Design review of a minibinder against septicolysin

Target, septicolysin: MKLAEALVQRKAVKEKLERLKQRLCDNAKVQEGDRPNEDPTVLLREVDSTLTELETLTVRINRTNIATAMPDGSGTLMEAIARRDMLNLKRAILESVIDGAGPPRERWVMTRSEIKWRPTVDVAQVQKEIDALAKAYRELDTQIQAVNWTAELAE

Starting binder: DDRRERRRRRELIEEAAEQARYIEFIIYILKKMKKNGNDGLKDDPERFKEILEEYIRFLEALKNGGDLDELEKMGERLFDNFSRLLHALFQ

Co-folded model of the target and the binder:
């Protein structure tokens, strides 16, 4: 099976677990004299079976990420994913910095609002870096996605 | 200039066609999983079918000589949207 198919299956298993959790929560207690709509013991067995499936997929996906080389020789798929995620994290941090460098969002209190604020960073330069990070992220993510469609899932 | 425009148009066609094949494969996977009783997914094959139809219309506009500046903007939106959907799906 392709790595992309395994990633889709993992998403489906995670969503199934979330619904099983909700069904368990809905059936975890009842009024005295009533029975739950679904048997919690059966739901718990389904959770266990589904967790085993998720564990197997997670391990096989991680092994594939480690064993797969990027076509450009830059390293493994795992290393490319980490680099992509750091590009996005840096972009998110810099976006927060720009938001913090803007005008105060809270209303001024007139009796104590004589303090003025100014940015201490070059906002235009930070915005250029944000744009460069977004481009680098998109280019690397495109390469990662292409590998997901061609890599075979490891055992 | 005219040669550069033809090359860029061809590149857009190739990229969109490749992504359309990925979308078709996702639809196949989602239908296969649903047939096997996996009711777990929020994602509906029909949602991805609508995206595929957008890609087909985009490919037709490219092949029929539509305005490249407009089609580059449309392509950027389509490719970014699909990239976000793939990221969510492969999480």
């Amino acid at each position: 099976m392709k790595l992309a198919e395994a990633l889709v299956q993992r998403k489906a298993v995670k969503e199934k677990l979330e619904r099983l959790k909700q069904r368990l929560c809905d059936n975890a207690k009842v009024q005295e004299g009533d029975r739950p709509n679904e048997d919690p013991t059966v739901l718990l067995r389904e959770v266990d079976s589904t967790l085993t499936e998720l564990e197997t997929l997670t391990v096989r996906i991680n092994r594939t990420n480690i064993a797969t080389a990027m076509p450009d020789g830059s390293g493994t798929l795992m290393e490319a994913i980490a680099r992509r995620d750091m590009l996005n994290l840096k972009r998110a941090i810099l976006e927060s910095v720009i938001d913090g460098a803007g005008p105060p969002r809270e209303r001024w209190v007139m009796t104590r609002s004589e303090i003025k604020w100014r940015p201490t960073v070059d906002v235009a330069q930070v915005q250029k870096e944000i744009d460069a990070l977004a481009k680098a992220y998109r280019e690397l993510d495109t390469q990662i996605q292409a590998v997901n469609w061609t890599a075979e899932l490891a055992e | 200039d005219d040669r550069r425009e033809r090359r860029r148009r061809r590149e857009l066609i190739e990229e969109a066609a490749e992504q359309a094949r990925y979308i078709e494969f996702i639809i196949y996977i989602l239908k296969k999983m649903k047939k096997n009783g996996n009711d777990g997914l929020k994602d509906d094959p029909e949602r991805f079918k609508e995206i595929l139809e957008e890609y087909i219309r985009f490919l037709e506009a490219l092949k029929n000589g539509g305005d490249l500046d407009e089609l580059e903007k449309m392509g950027e939106r389509l490719f970014d949207n699909f990239s976000r959907l793939l990221h969510a799906l492969f999480q």

All structures and effects on binding described here are computed predictions, not measurements.

1. M33→L/G40→D is predicted to strengthen binding and becomes the incumbent, the best design so far and the base for the next trial. In the binder's first helix, leucine keeps methionine's contact with target Q9 and adds V8. In the following loop, G40 reached target R19 through its backbone, whereas aspartate forms a salt bridge with it and lies against target K16. Binder D43 also pairs with target K11. Better packing and matched charges may both help.

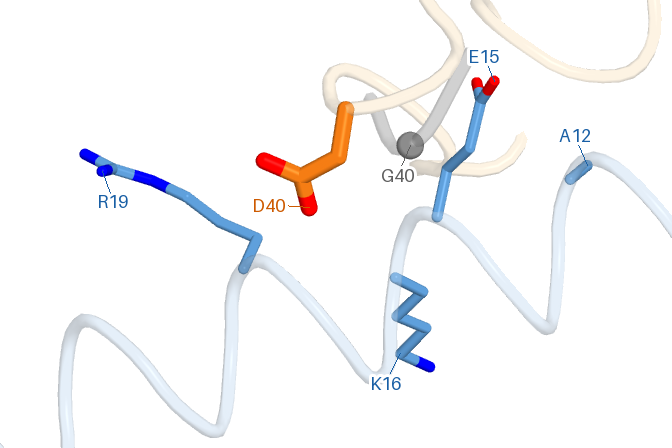
G40→D, with the old residue in gray, the new one in orange and target A12, E15, K16 and R19 in blue. Throughout, dashed lines are the polar contacts of just the one model drawn; some don't hold up in repeat predictions, and the text doesn't count them.

2. With L33→F/D40→S/F90→L, predicted binding is far weaker. The binder cannot be placed reliably, so only the old contacts offer clues. F90, in the third helix, nestled among target A4, L7, V8, Q145, N148 and W149, a space leucine may fill poorly. Serine also lacks the charge that paired with target R19, and phenylalanine at 33 could crowd target V8 and Q9.

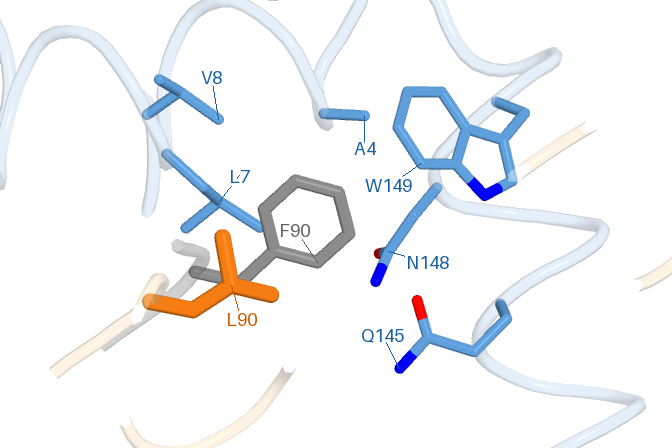
F90→L amid target A4, L7, V8, Q145, N148 and W149.

3. L41→D makes the design much less likely to bind, by the model. The loop leucine rested on target A12, and the variant has no dependable bound arrangement. Pressing a charged group against alanine's methyl probably costs hydration and offers little in return.

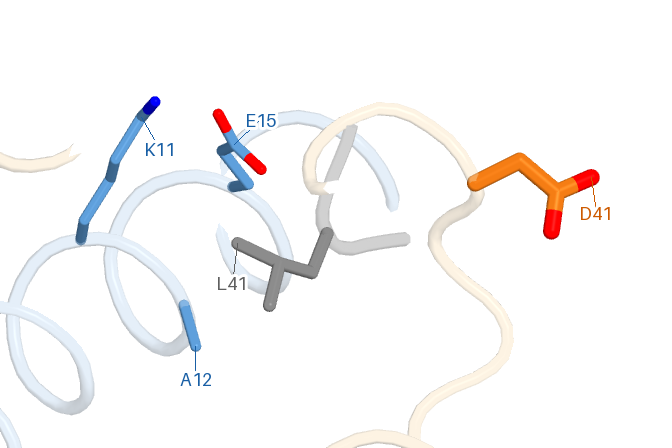
L41→D, overlaid on the earlier design's pose, with target K11, A12 and E15.

4. E15→N/F25→G/N38→Y is predicted to stabilize the complex and is carried forward. In the loop, N38 touched only target A12, while tyrosine spreads over A12, V13 and K16 and hydrogen bonds to target E53. Glycine at 25 gives up most of the contact with target W149, which binder I29 now meets. Binder position 15 has no lasting contact before or after. The tyrosine is the likeliest contributor, though it is not tested alone.

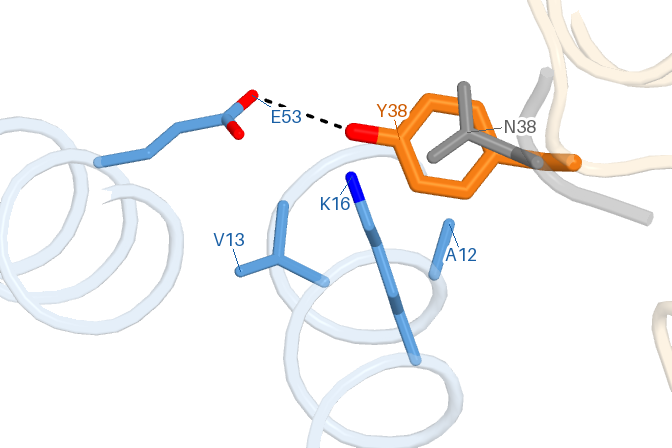
N38→Y beside target A12, V13, K16 and E53.

5. Y22→N/L41→M leaves predicted binding about the same, and the incumbent stays. In the first helix, Y22 lay against target Q145 and W149; asparagine keeps only W149 but hydrogen bonds to it. Methionine extends the loop's contact from target A12 to K11. The mutations may each be neutral, or may offset one another.

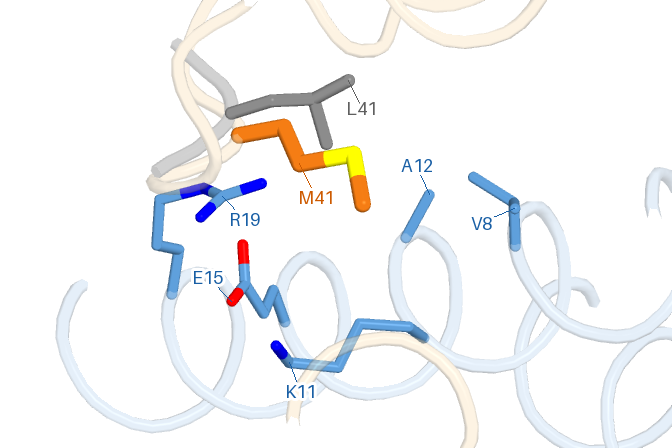
L41→M with target V8, K11, A12, E15 and R19.

6. Y22→V/H87→M/F90→I is predicted to be very harmful. Valine retains target W149 but loses Q145. In the third helix, methionine still touches target R84 but cannot reproduce histidine's hydrogen bonds to Y137 and D141. Isoleucine keeps target L7 and the backbone bond to R10 while losing A4 and V8. Each mutation removes a ring and some contact, so the damage may be cumulative.

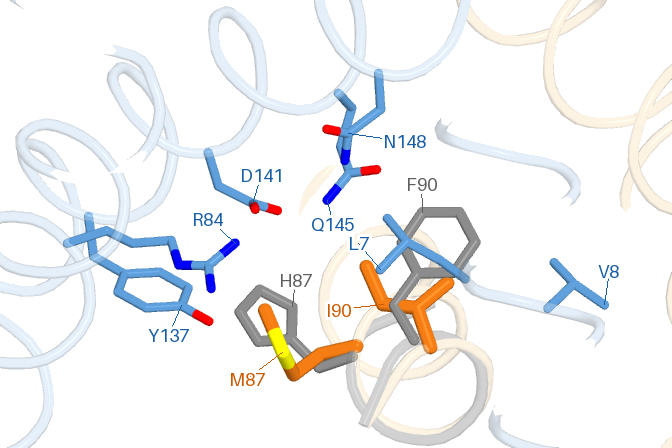
F90→I and H87→M with target L7, V8, R84, Y137 and D141.

7. L41→V is predicted to be harmless, but brings no gain and is not kept. Valine covers target A12 as leucine did, although binder A88 loses its backbone bond to target K11. Set beside the aspartate in trial 3, this suggests that nonpolar character matters more here than exact size.

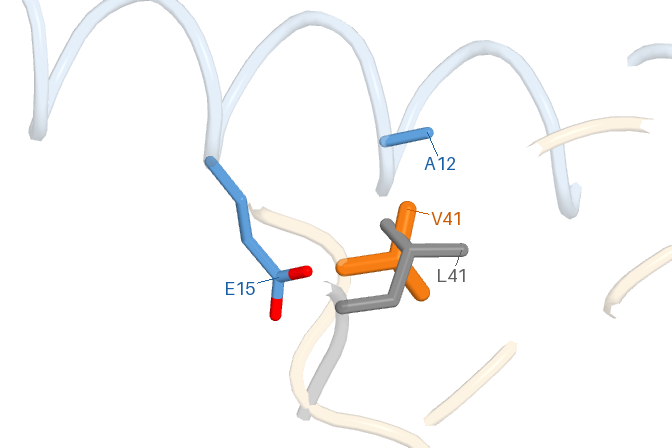
L41→V next to target A12 and E15.

8. Predicted binding is stronger with D44→Y, which joins the incumbent. The aspartate, in the second helix, had no stable partner, whereas tyrosine lies against target K11, plausibly using the lysine's hydrocarbon stem. The interface also shifts: binder L30 meets target V8, binder E76 meets target R138, and binder D43 loses both its salt bridge to target K11 and an unfavorable approach to target E15. Some of the benefit may therefore be indirect.

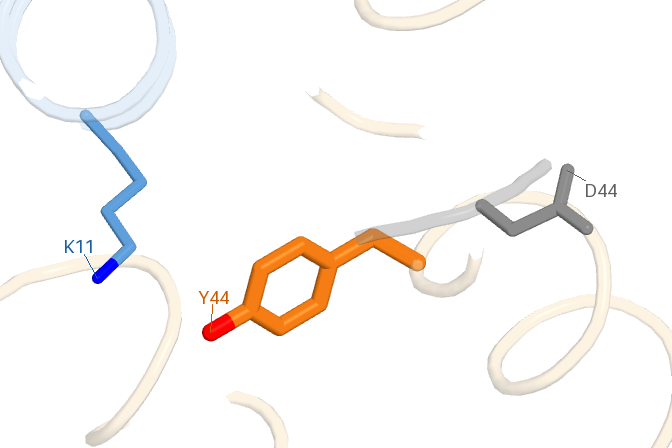
D44→Y at target K11, with the old binder overlaid on the new pose.

9. F82→Y/F90→Y is more likely to bind, by the model, and both mutations are kept. In the third helix, Y82 preserves the ring's contact with target Q145 and adds a hydrogen bond, and binder Q19 now bonds to the same glutamine. Y90 touches target L7 and bonds to R10 through the backbone, just as F90 did. The polar network around target Q145 is a plausible cause, but the two mutations are not separated.

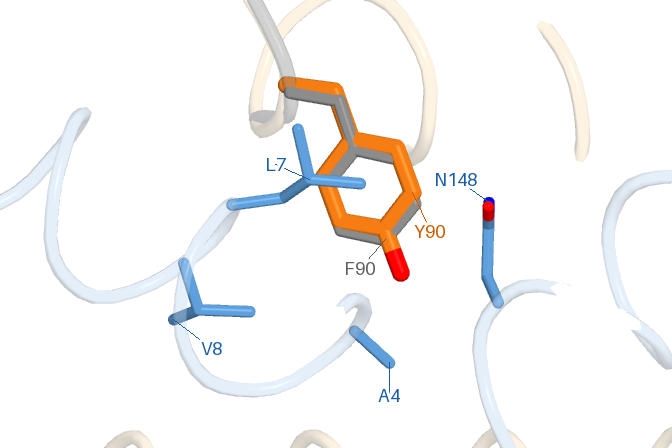
F90→Y among target A4, L7, V8 and N148.

10. L30→A/Y82→I is predicted to weaken binding sharply. Alanine in the first helix no longer reaches target V8, and isoleucine loses both the packing and the hydrogen bond at target Q145. The bonds from binder Q19 to target Q145 and from binder H87 to target Y137 also vanish. Shortening these side chains seems to cost more than new contacts elsewhere restore.

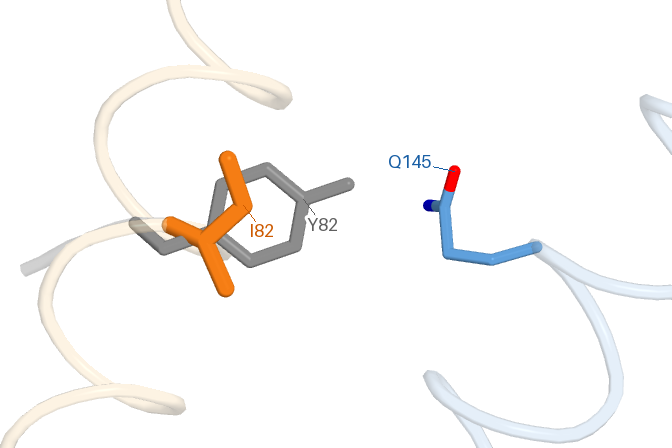
Y82→I near target Q145.

11. Q19→N/A88→I makes little difference to predicted binding, so the incumbent stands. Asparagine, a carbon shorter than glutamine, loses the hydrogen bond and only grazes target Q145. Position 88 goes from brushing target K11 to forming a backbone hydrogen bond with it. Either the changes balance or neither bond matters much.

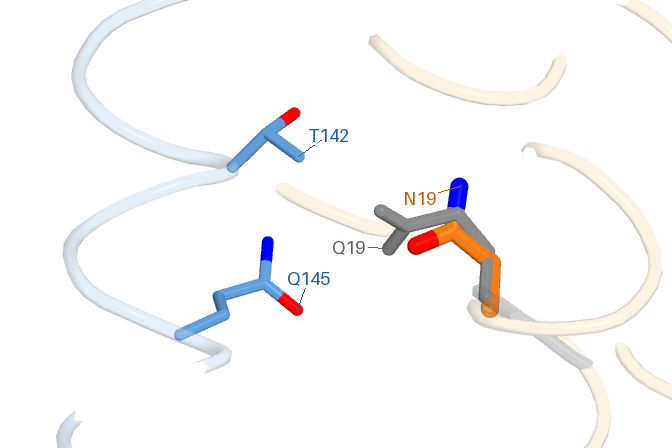
Q19→N with target T142 and Q145.

12. D40→S/L41→K/L86→V is predicted to destabilize the complex severely. Serine trades the salt bridge with target R19 for a hydrogen bond to target E15. Lysine leaves target A12 and just skims R19, while binder K42 loses its salt bridge to target E15. In the third helix, valine falls short of target Q145, which L86 touched. The result fits an intolerance of charge at 41, though any of the mutations could contribute.

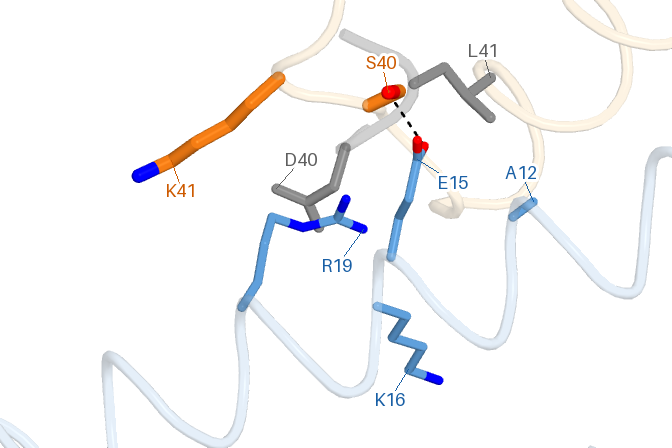
D40→S and L41→K with target A12, E15, K16 and R19.

13. Y38→W/K42→Q is predicted to be roughly neutral and is not adopted. Tryptophan loses the hydrogen bond to target E53 but covers Q9 as well as A12, V13 and K16. Glutamine replaces the loop's salt bridge to target E15 with a hydrogen bond. Both look like exchanges of comparable interactions.

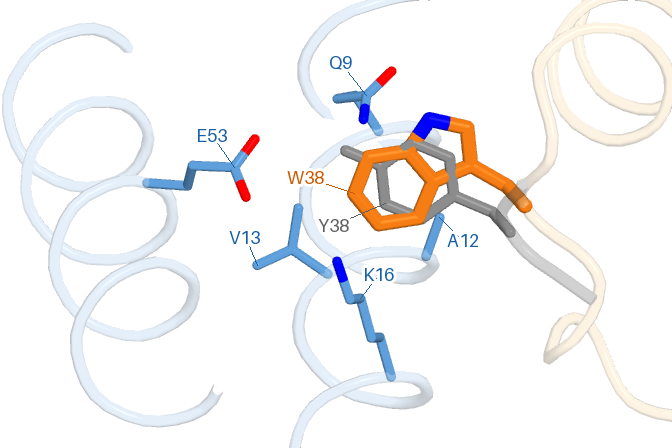
Y38→W alongside target Q9, A12, V13, K16 and E53.

14. Y22→F/L41→M/H87→N is predicted to be helpful and becomes the incumbent. Phenylalanine keeps tyrosine's contacts with target Q145, A146 and W149, suggesting the hydroxyl is dispensable. Methionine reaches beyond target A12 to K11 and E15. Asparagine keeps the hydrogen bond to target Y137 but gives up R84 and D141, and binder D40 loses its salt bridge to target R19. These mixed changes do not clearly explain the gain, especially as the same methionine was part of a neutral pair in trial 5.

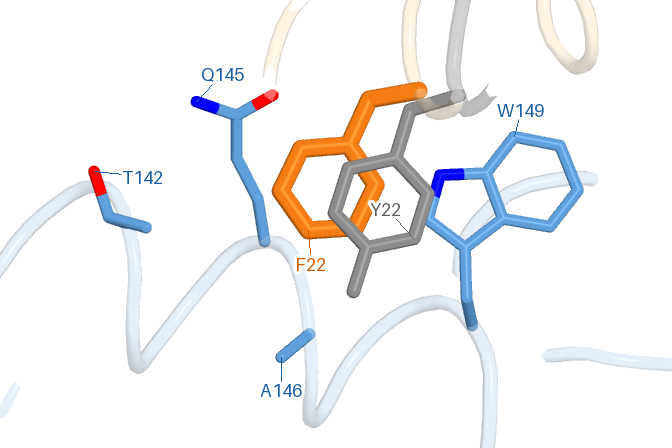
Y22→F facing target T142, Q145, A146 and W149.

15. With K32→R, predicted binding is essentially unchanged, and lysine stays. Both side chains form a salt bridge from the first helix to target E5, so either positive group appears to serve.

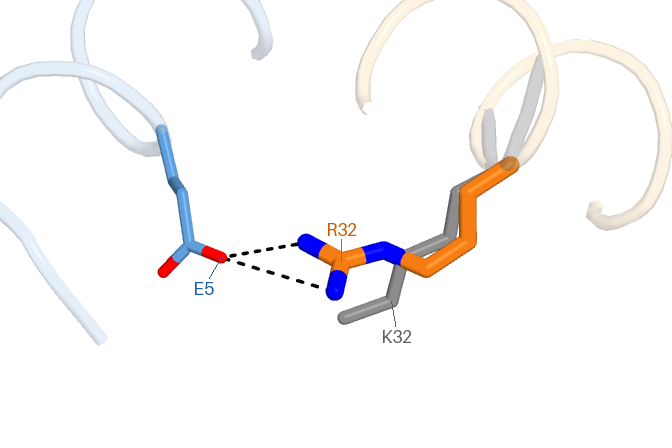
K32→R opposite target E5.

The best design overall is the incumbent from trial 14: DDRRERRRRRELIENAAEQARFIEGIIYILKKLKKNGYDDMKDYPERFKEILEEYIRFLEALKNGGDLDELEKMGERLFDNYSRLLNALYQ

It carries E15→N/Y22→F/F25→G/M33→L/N38→Y/G40→D/L41→M/D44→Y/F82→Y/H87→N/F90→Y. Its predicted binding is far stronger than that of the starting design, and its interface is modelled with confidence.

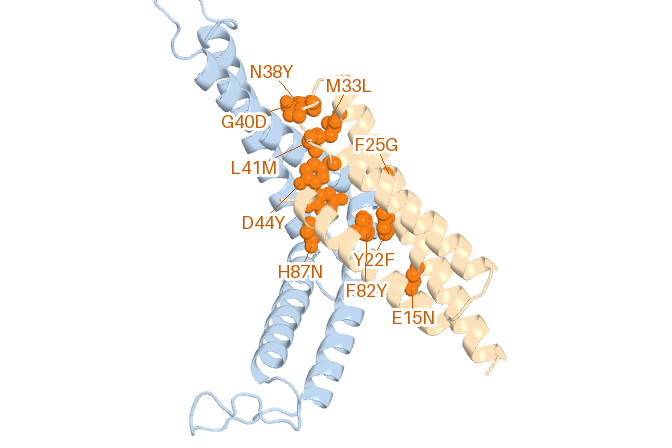
The whole final complex, with the target in pale blue, the binder in pale orange and side chains that differ from the start as orange spheres.

Along the target's helix from A4 to R19, the predictions favor nonpolar cover bordered by complementary charges. Binder I29, L30, L33 and L89 gather around target V8, and leucine, valine or methionine at 41 sits on target A12. A large aromatic at 38 suits the same stretch, and tyrosine at 44, against target K11, is the only mutation predicted to help when made alone. At the edges, the favored designs have lysine or arginine at 32 for target E5, aspartate at 40 near target R19, and lysine or glutamine at 42 for target E15.

Around target Y137 to W149, the predictions favor rings and hydrogen bonds: phenylalanine at binder 22 over target W149, tyrosine at 82 and leucine at 86 against target Q145, and histidine or asparagine at 87 for target Y137. They also favor keeping an aromatic at 90 beside target L7. The clearest thing to avoid is charge at 41, particularly aspartate. Smaller aliphatic side chains at 30, 82, 86 and 90 also look risky, although those predicted losses all come from combined mutations.